Designing an antibody against a sliding clamp domain

How does an antibody grip a surface where greasy side chains, acidic groups and exposed backbone lie side by side? That is the problem posed by this site on a DNA polymerase III beta sliding clamp N-terminal domain-containing protein from Alphaproteobacteria. Covering the hydrophobic parts of its helix and strand releases water, but burying polar groups without a partner carries a cost.

Target sequence: MELIVGARRITPSAIHRIAGGVTATLRGDALISLLDATFHGAGTIELSGGDLDRRPMDVAAIEMTGGETIVTLLCGGPAKPLM

Starting antibody Fv: VH: EVQLVESGGGLVQPGGSLRLSCAASGFTLNLHLINWVRQAPGKGLEWVGEIWSIGDLSTTHYAESVKGRFTISRDDSKNSLYLQMNSLKTEDTAVYYCARYNFLFYFNGDPNPYKAPWGQGTTVTVSS VL: DIVMTQTPLSLSVTPGQPASISCKSSQSLVNGTGYTYLNWVLQKPGQSPQRLIYEASNRDSGVPDRFSGSGSGTDFTLKISRVEAEDVGVYYCMQTLDLTTFGQGTKLEIK

Here is the predicted structure of the unmutated complex.
Amino acid sequence: MELIVGARRITPSAIHRIAGGVTATLRGDALISLLDATFHGAGTIELSGGDLDRRPMDVAAIEMTGGETIVTLLCGGPAKPLM
Amino acid sequence: EVQLVESGGGLVQPGGSLRLSCAASGFTLNLHLINWVRQAPGKGLEWVGEIWSIGDLSTTHYAESVKGRFTISRDDSKNSLYLQMNSLKTEDTAVYYCARYNFLFYFNGDPNPYKAPWGQGTTVTVSS
Amino acid sequence: DIVMTQTPLSLSVTPGQPASISCKSSQSLVNGTGYTYLNWVLQKPGQSPQRLIYEASNRDSGVPDRFSGSGSGTDFTLKISRVEAEDVGVYYCMQTLDLTTFGQGTKLEIK
Repeated sequence: MELIVGARRITPSAIHRIAGGVTATLRGDALISLLDATFHGAGTIELSGGDLDRRPMDVAAIEMTGGETIVTLLCGGPAKPLM
Repeated sequence: EVQLVESGGGLVQPGGSLRLSCAASGFTLNLHLINWVRQAPGKGLEWVGEIWSIGDLSTTHYAESVKGRFTISRDDSKNSLYLQMNSLKTEDTAVYYCARYNFLFYFNGDPNPYKAPWGQGTTVTVSS
Repeated sequence: DIVMTQTPLSLSVTPGQPASISCKSSQSLVNGTGYTYLNWVLQKPGQSPQRLIYEASNRDSGVPDRFSGSGSGTDFTLKISRVEAEDVGVYYCMQTLDLTTFGQGTKLEIK
């Protein structure tokens, strides 16, 4: 599976299917492009391949450890606060 | 506590320059989009520009009215942003706020990702 | 540029009565995943602006439940079910879909 951010195709270093979406490991310009699309919403984030092919995705969570960034992408909108 | 504090406002003549600072506390600037917003006396809110960054990479955008005259930068060692204002005009007279309000996701190490702090503002007066 | 238009620009309300503020955007503020890039901001007299509502309808922490936001696409409403003296100030709608744009503001006064 790959990510499509606007017109740009991105291959994560790792991508895993979860309930309602995926987790993707990203770095550098790929991460910047994805987060910029999320902040402004004018860009689109989609999956290419799998059962969520061409489904719109939003960033629900970001976890940074050891120089790697794991992004949780969900269909149907960004995560809401628990409280 | 998540906070933003502006400083550096003052009186300046048309054509002059001024640098404003925005100090963040309770969170690191990394991954956060921070805006400069201004309010002329008796007027509404006007967006000036934005910056966000990750590592050494950053992205800025500016309102058309300030493009080419204003520059936003950051200093990670001081957890601070700056608004460099050049070629100032009388219509730049305003209270300047820095604000975090573009929230979309949980980020580990952020104690309160849903807070939307605004600073107290710093006043810039451009007058002959 | 996305234009935000508020009505009314001024509102004078008897304490305990409802208030309603309309905000219209020049284009949809919803992206393909359903996130709505519309916020409501209040600036009380002599204070900095503070966000009240995010994603059109979610109250920020500490905002009383008499405030409610609603709307979709291009048409949004902020309602106060029973206005109190502490609600005085200027209310702005704000879009964050494409940079940031504010409405003109609605000044709420107590009559």

The structures and all effects on binding are computed, reflecting a model's assessment of the interface rather than any measurement. Antibody residues are marked VH or VL, unmarked residues belong to the target, and numbering runs sequentially along each chain. Each variant is built on and compared with the best design so far, called the reference.

1. VL T33 lies against P56, M57 and D58, and hydrogen-bonds to D58. What happens with VL T33P, which removes its hydroxyl? Result: Computed binding is about level, and the reference stays. Proline touches only D58, without the hydrogen bond, and VH N108 loses its bond to the M64 backbone. Neither bond appears essential here.

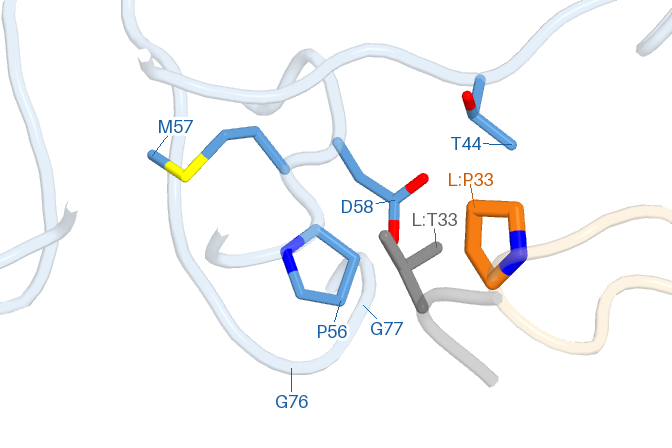
VL T33P is shown with the old side chain in gray, the new one in orange, and target residues including P56, M57 and D58 in blue. Throughout, dashed lines are the polar contacts of just the one model drawn; some don't hold up in repeat predictions, and the text doesn't count them.

2. VH F107 rests on I62, while VL Y37 touches G41 and hydrogen-bonds to the T38 backbone. What does removing both rings with VH F107I + VL Y37S do? Result: The variant scores about even with the reference and is set aside. Isoleucine only grazes I62, serine has no steady contact, and VH F105 trades L35 for A60. The contacts do not explain why these losses cost so little.

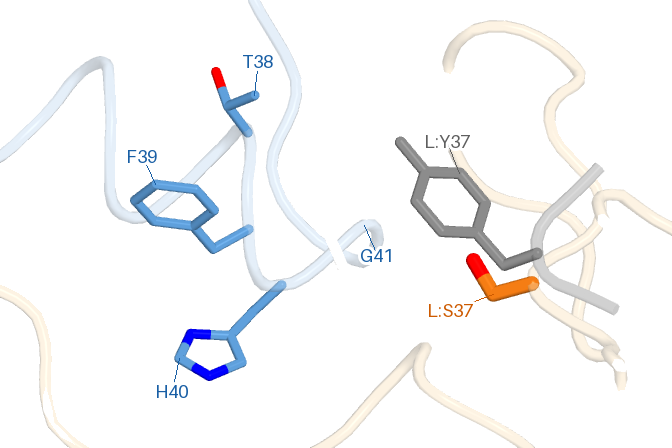
VL Y37S is shown with target T38, F39, H40 and G41.

3. VH N108 pairs backbone to backbone with I62, touches E63 and hydrogen-bonds to the M64 backbone. How does the nonpolar swap VH N108I fare? Result: It is predicted to bind about as well, and the reference stands. Isoleucine just brushes I62 and some VH hydrophobic contacts lapse, while VL L97 gains packing and a backbone hydrogen bond with A42. Losses and gains may cancel.

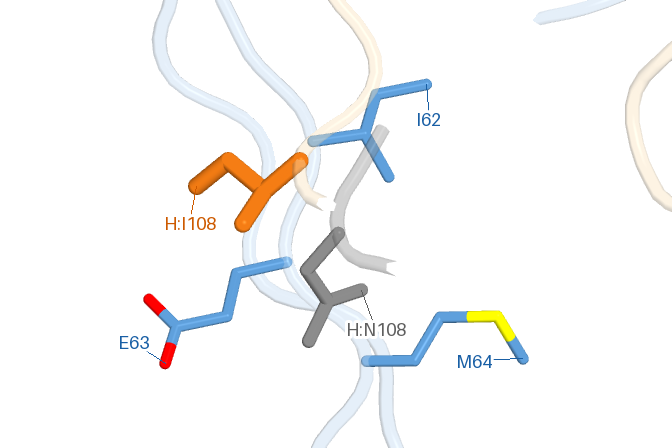
VH N108I is shown with target I62, E63 and M64.

4. VH W52 covers I32, L35, D36 and F39 on the helix and hydrogen-bonds to D36. What follows from the smaller side chain of VH W52L? Result: Computed binding goes up, and this variant becomes the reference. Leucine reaches the same residues without the hydrogen bond, while VH I54 gains L35 and VH T59 gains I32. Less bulk probably lets the loop settle against the helix, even though the acidic VH E50 now sits near D36.

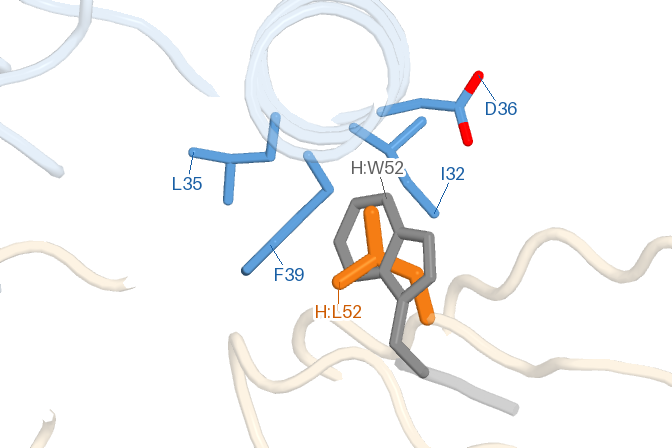
VH W52L is shown with target I32, L35, D36 and F39.

5. Return to VL T33, with its packing along P56, M57 and D58 and its hydrogen bond to D58. What about a longer polar side chain, VL T33Q? Result: This is a poorer predicted binder and is dropped. Glutamine keeps only P56. Elsewhere VH F103 leaves T38 and VL T96 loses a backbone hydrogen bond to H40, although VH L104 gains F39. Since proline is tolerated, a compact fit against D58 may matter more than bonding to it.

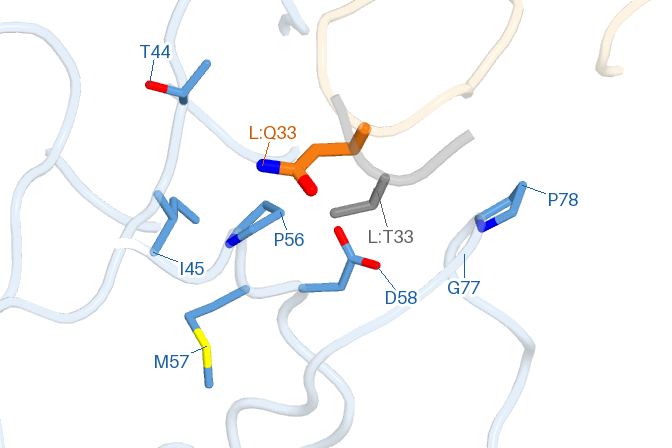
VL T33Q is shown with target residues including P56, M57 and D58.

6. VL Y35 leans on P78. What comes of exchanging its ring for a positive charge, VL Y35R? Result: The variant scores above the reference and replaces it. Arginine forms a salt bridge with D58, VH F105 gains A60 and VL L97 gains A42, while VH F103 leaves T38. Pairing with the strand's acid is plausibly worth more than laying a ring on proline.

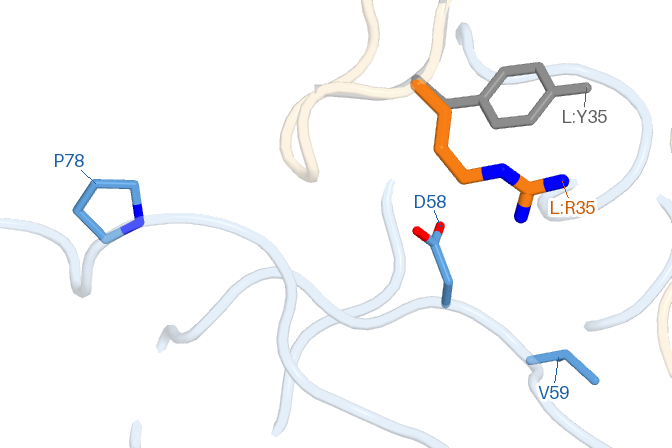
VL Y35R is shown with target D58, V59 and P78.

7. VH I54 contacts the target's L31, I32 and L35, whereas VL D98 has no stable partner. What should we expect of VH I54L + VL D98L? Result: Computed binding hardly moves, so neither swap is kept. VL L98 touches A42 and makes a backbone hydrogen bond to H40, but VH L54 misses L35 and VL Y37 leaves H40. The swaps may offset each other, or each may matter little.

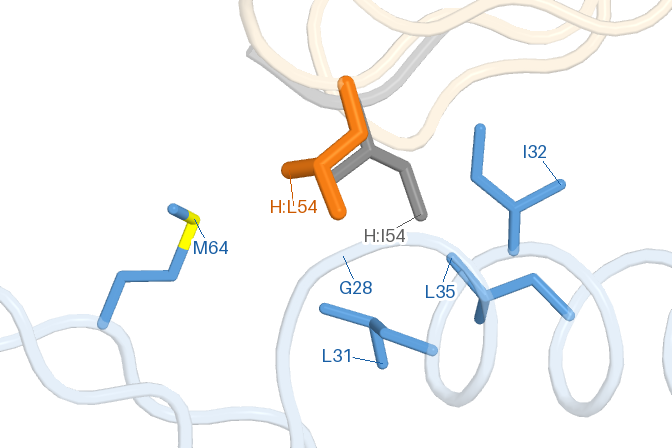
VH I54L is shown with target residues including L31, I32 and L35.

8. VH N102 sits against F39. How does an aromatic neighbor for that ring, VH N102Y, perform? Result: By the model, it is about as likely to bind, and the reference is unchanged. Tyrosine scarcely reaches F39. VH Y101 picks up that ring, but VH F105 loses L35 and F39, and VL T33 loses M57. The added bulk seems merely to redistribute the packing.

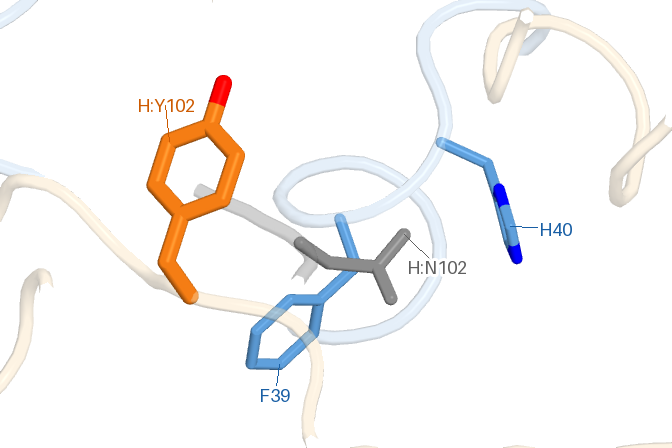
VH N102Y is shown with target F39 and H40.

9. VH N108 still touches E63 and bonds to the backbones of I62 and M64. What does VH N108I do in the present reference? Result: The two score about alike, and the swap is not adopted. This time isoleucine keeps the I62 backbone pairing and lies against I62 and E63, but the M64 bond goes, as does VH F107's contact with M64. Backbone pairing needs no amide side chain, which may explain the tolerance.

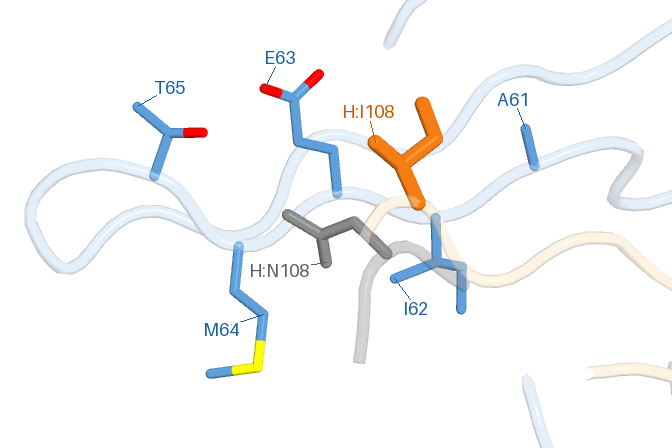
VH N108I is shown with target A61 through T65.

10. VH E50 hydrogen-bonds to H40 but lies near the like charge of D36, and VH S58 skims I32. What is the net effect of VH E50L + VH S58D? Result: Computed binding goes down, and the pair is discarded. Leucine hardly meets H40 and aspartate finds no steady partner. Other contacts shift both ways, with VL Y37 losing its bond to T38. Losing the H40 bond may outweigh the relief of repulsion, or the new acid may be unwelcome near an acidic helix; this variant cannot separate the two.

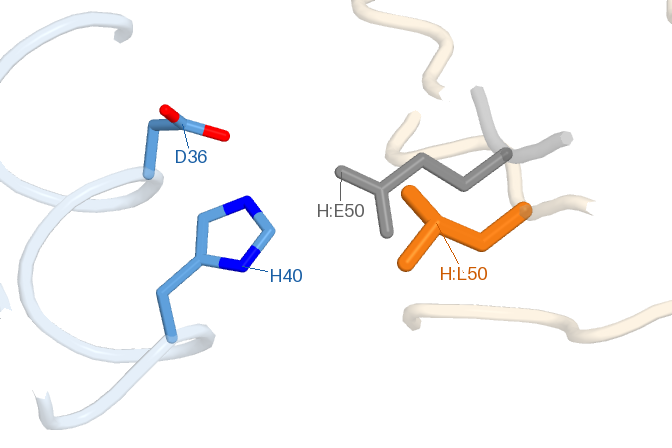
VH E50L is shown with target D36 and H40.

11. VH L33 nestles against F39 and H40, and VH N108 runs along I62, E63 and M64. Where does VH L33D + VH N108S land? Result: It is predicted to bind worse, so the reference holds. Serine preserves the asparagine's contacts, while aspartate keeps F39 but loses H40. A charge pressed against a hydrophobic ring is the likelier cause, though neither swap is tested alone.

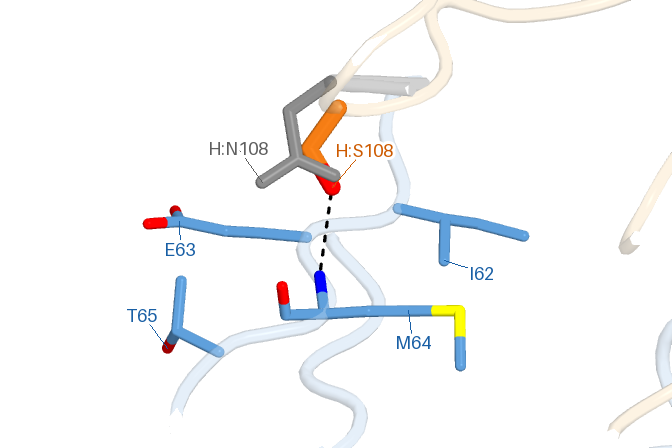
VH N108S is shown with target I62 through T65.

12. VH L104 also touches F39. Does moving its branch point, with VH L104I, make a difference? Result: Predicted binding is much the same, and leucine stays. Isoleucine makes no lasting target contact, and VL L97 loses its packing and backbone bond with A42. This particular contact with F39 appears dispensable.

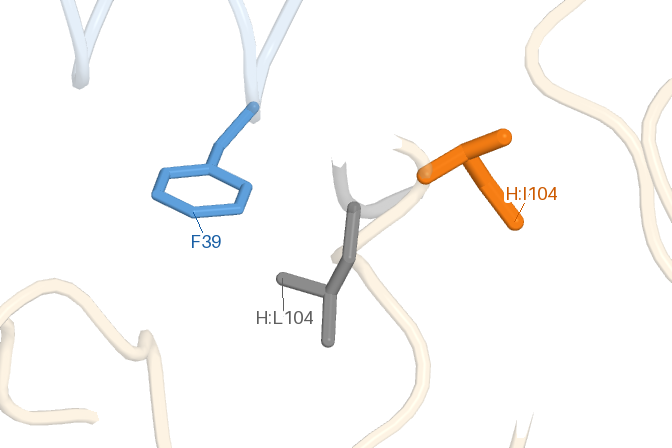
VH L104I is shown with target F39.

13. VL L97 lies over G41 and A42 and pairs with their backbones, while VH N108 meets I62, E63 and M64. How does VH N108I + VL L97F compare? Result: It is a better predicted binder, and both swaps enter the reference. Phenylalanine keeps the leucine's contacts, and VH I108 behaves as in variant 9. Because VH N108I alone changes little on the same reference, the gain likely depends on VL L97F, by itself or in combination. A flat ring may cover the glycine more fully, though the unchanged contacts cannot establish that.

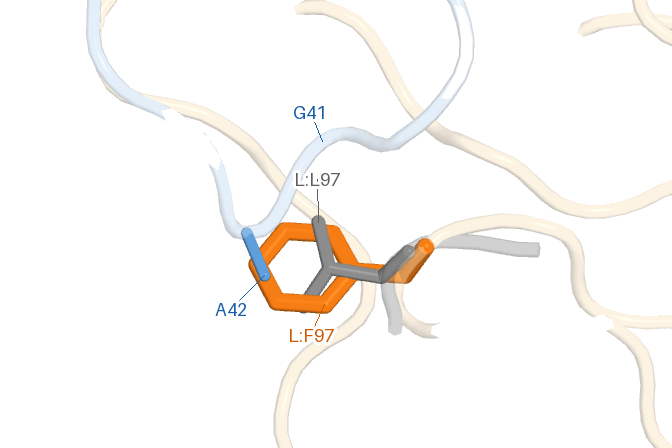
VL L97F is shown with target G41 and A42.

14. VH F105 spans helix and strand, touching L35, T38, F39, V59, A60 and I62. What happens with VH F105P? Result: Computed binding stays roughly where it is, and phenylalanine is retained. Proline gives up L35 and F39 but keeps the rest. Its rigid backbone may make up for the lost surface by steadying the loop.

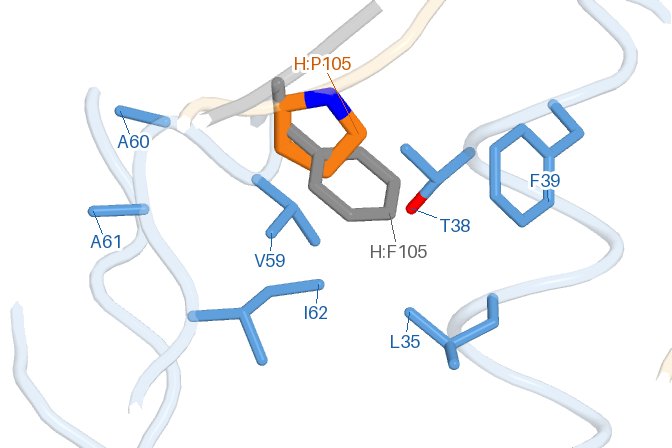
VH F105P is shown with target residues including L35, T38, F39, V59 and I62.

15. VH S58 makes only glancing contact with I32. What does a much larger side chain, VH S58W, bring? Result: The variant scores on a par with the reference, which stays. Tryptophan also just grazes I32, suggesting that this position is poorly placed to add packing.

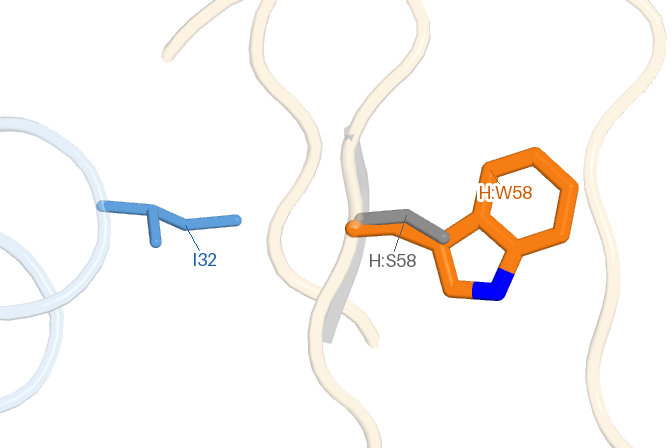
VH S58W is shown with target I32.

The best design overall is variant 13, carrying VH W52L + VH N108I + VL Y35R + VL L97F. It is predicted to bind far better than the starting antibody.

Final sequence: VH: EVQLVESGGGLVQPGGSLRLSCAASGFTLNLHLINWVRQAPGKGLEWVGEILSIGDLSTTHYAESVKGRFTISRDDSKNSLYLQMNSLKTEDTAVYYCARYNFLFYFIGDPNPYKAPWGQGTTVTVSS VL: DIVMTQTPLSLSVTPGQPASISCKSSQSLVNGTGRTYLNWVLQKPGQSPQRLIYEASNRDSGVPDRFSGSGSGTDFTLKISRVEAEDVGVYYCMQTFDLTTFGQGTKLEIK

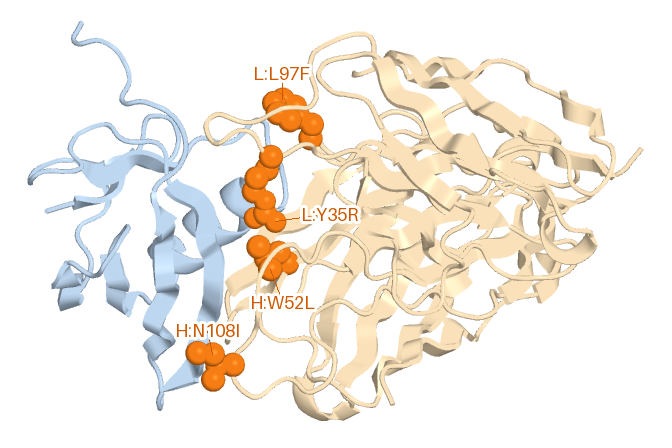
The final complex is shown with the target in pale blue, the antibody in pale orange, and side chains that differ from the start as orange spheres.

So what does this target want? On the helix around I32, L35 and F39, the predictions favor hydrophobic cover from VH L33, VH L52 and VH I54, with leucine preferred to tryptophan at VH 52. Along the strand, VH Y106 and VH I108 pair with the target backbone, and side-chain identity seems less critical at VH 105 and VH 108. Near D58, the predictions favor arginine at VL 35 and a compact residue at VL 33, although the final model shows that arginine touching D58 without a clear salt bridge. Over G41 and A42, they favor phenylalanine at VL 97, tested only alongside VH I108.

They argue against glutamine at VL 33 and, less certainly because the swaps come in pairs, against aspartate at VH 33 or removing the bond from VH E50 to H40. Extra aromatic bulk at VH 58 or VH 102 brings no predicted benefit.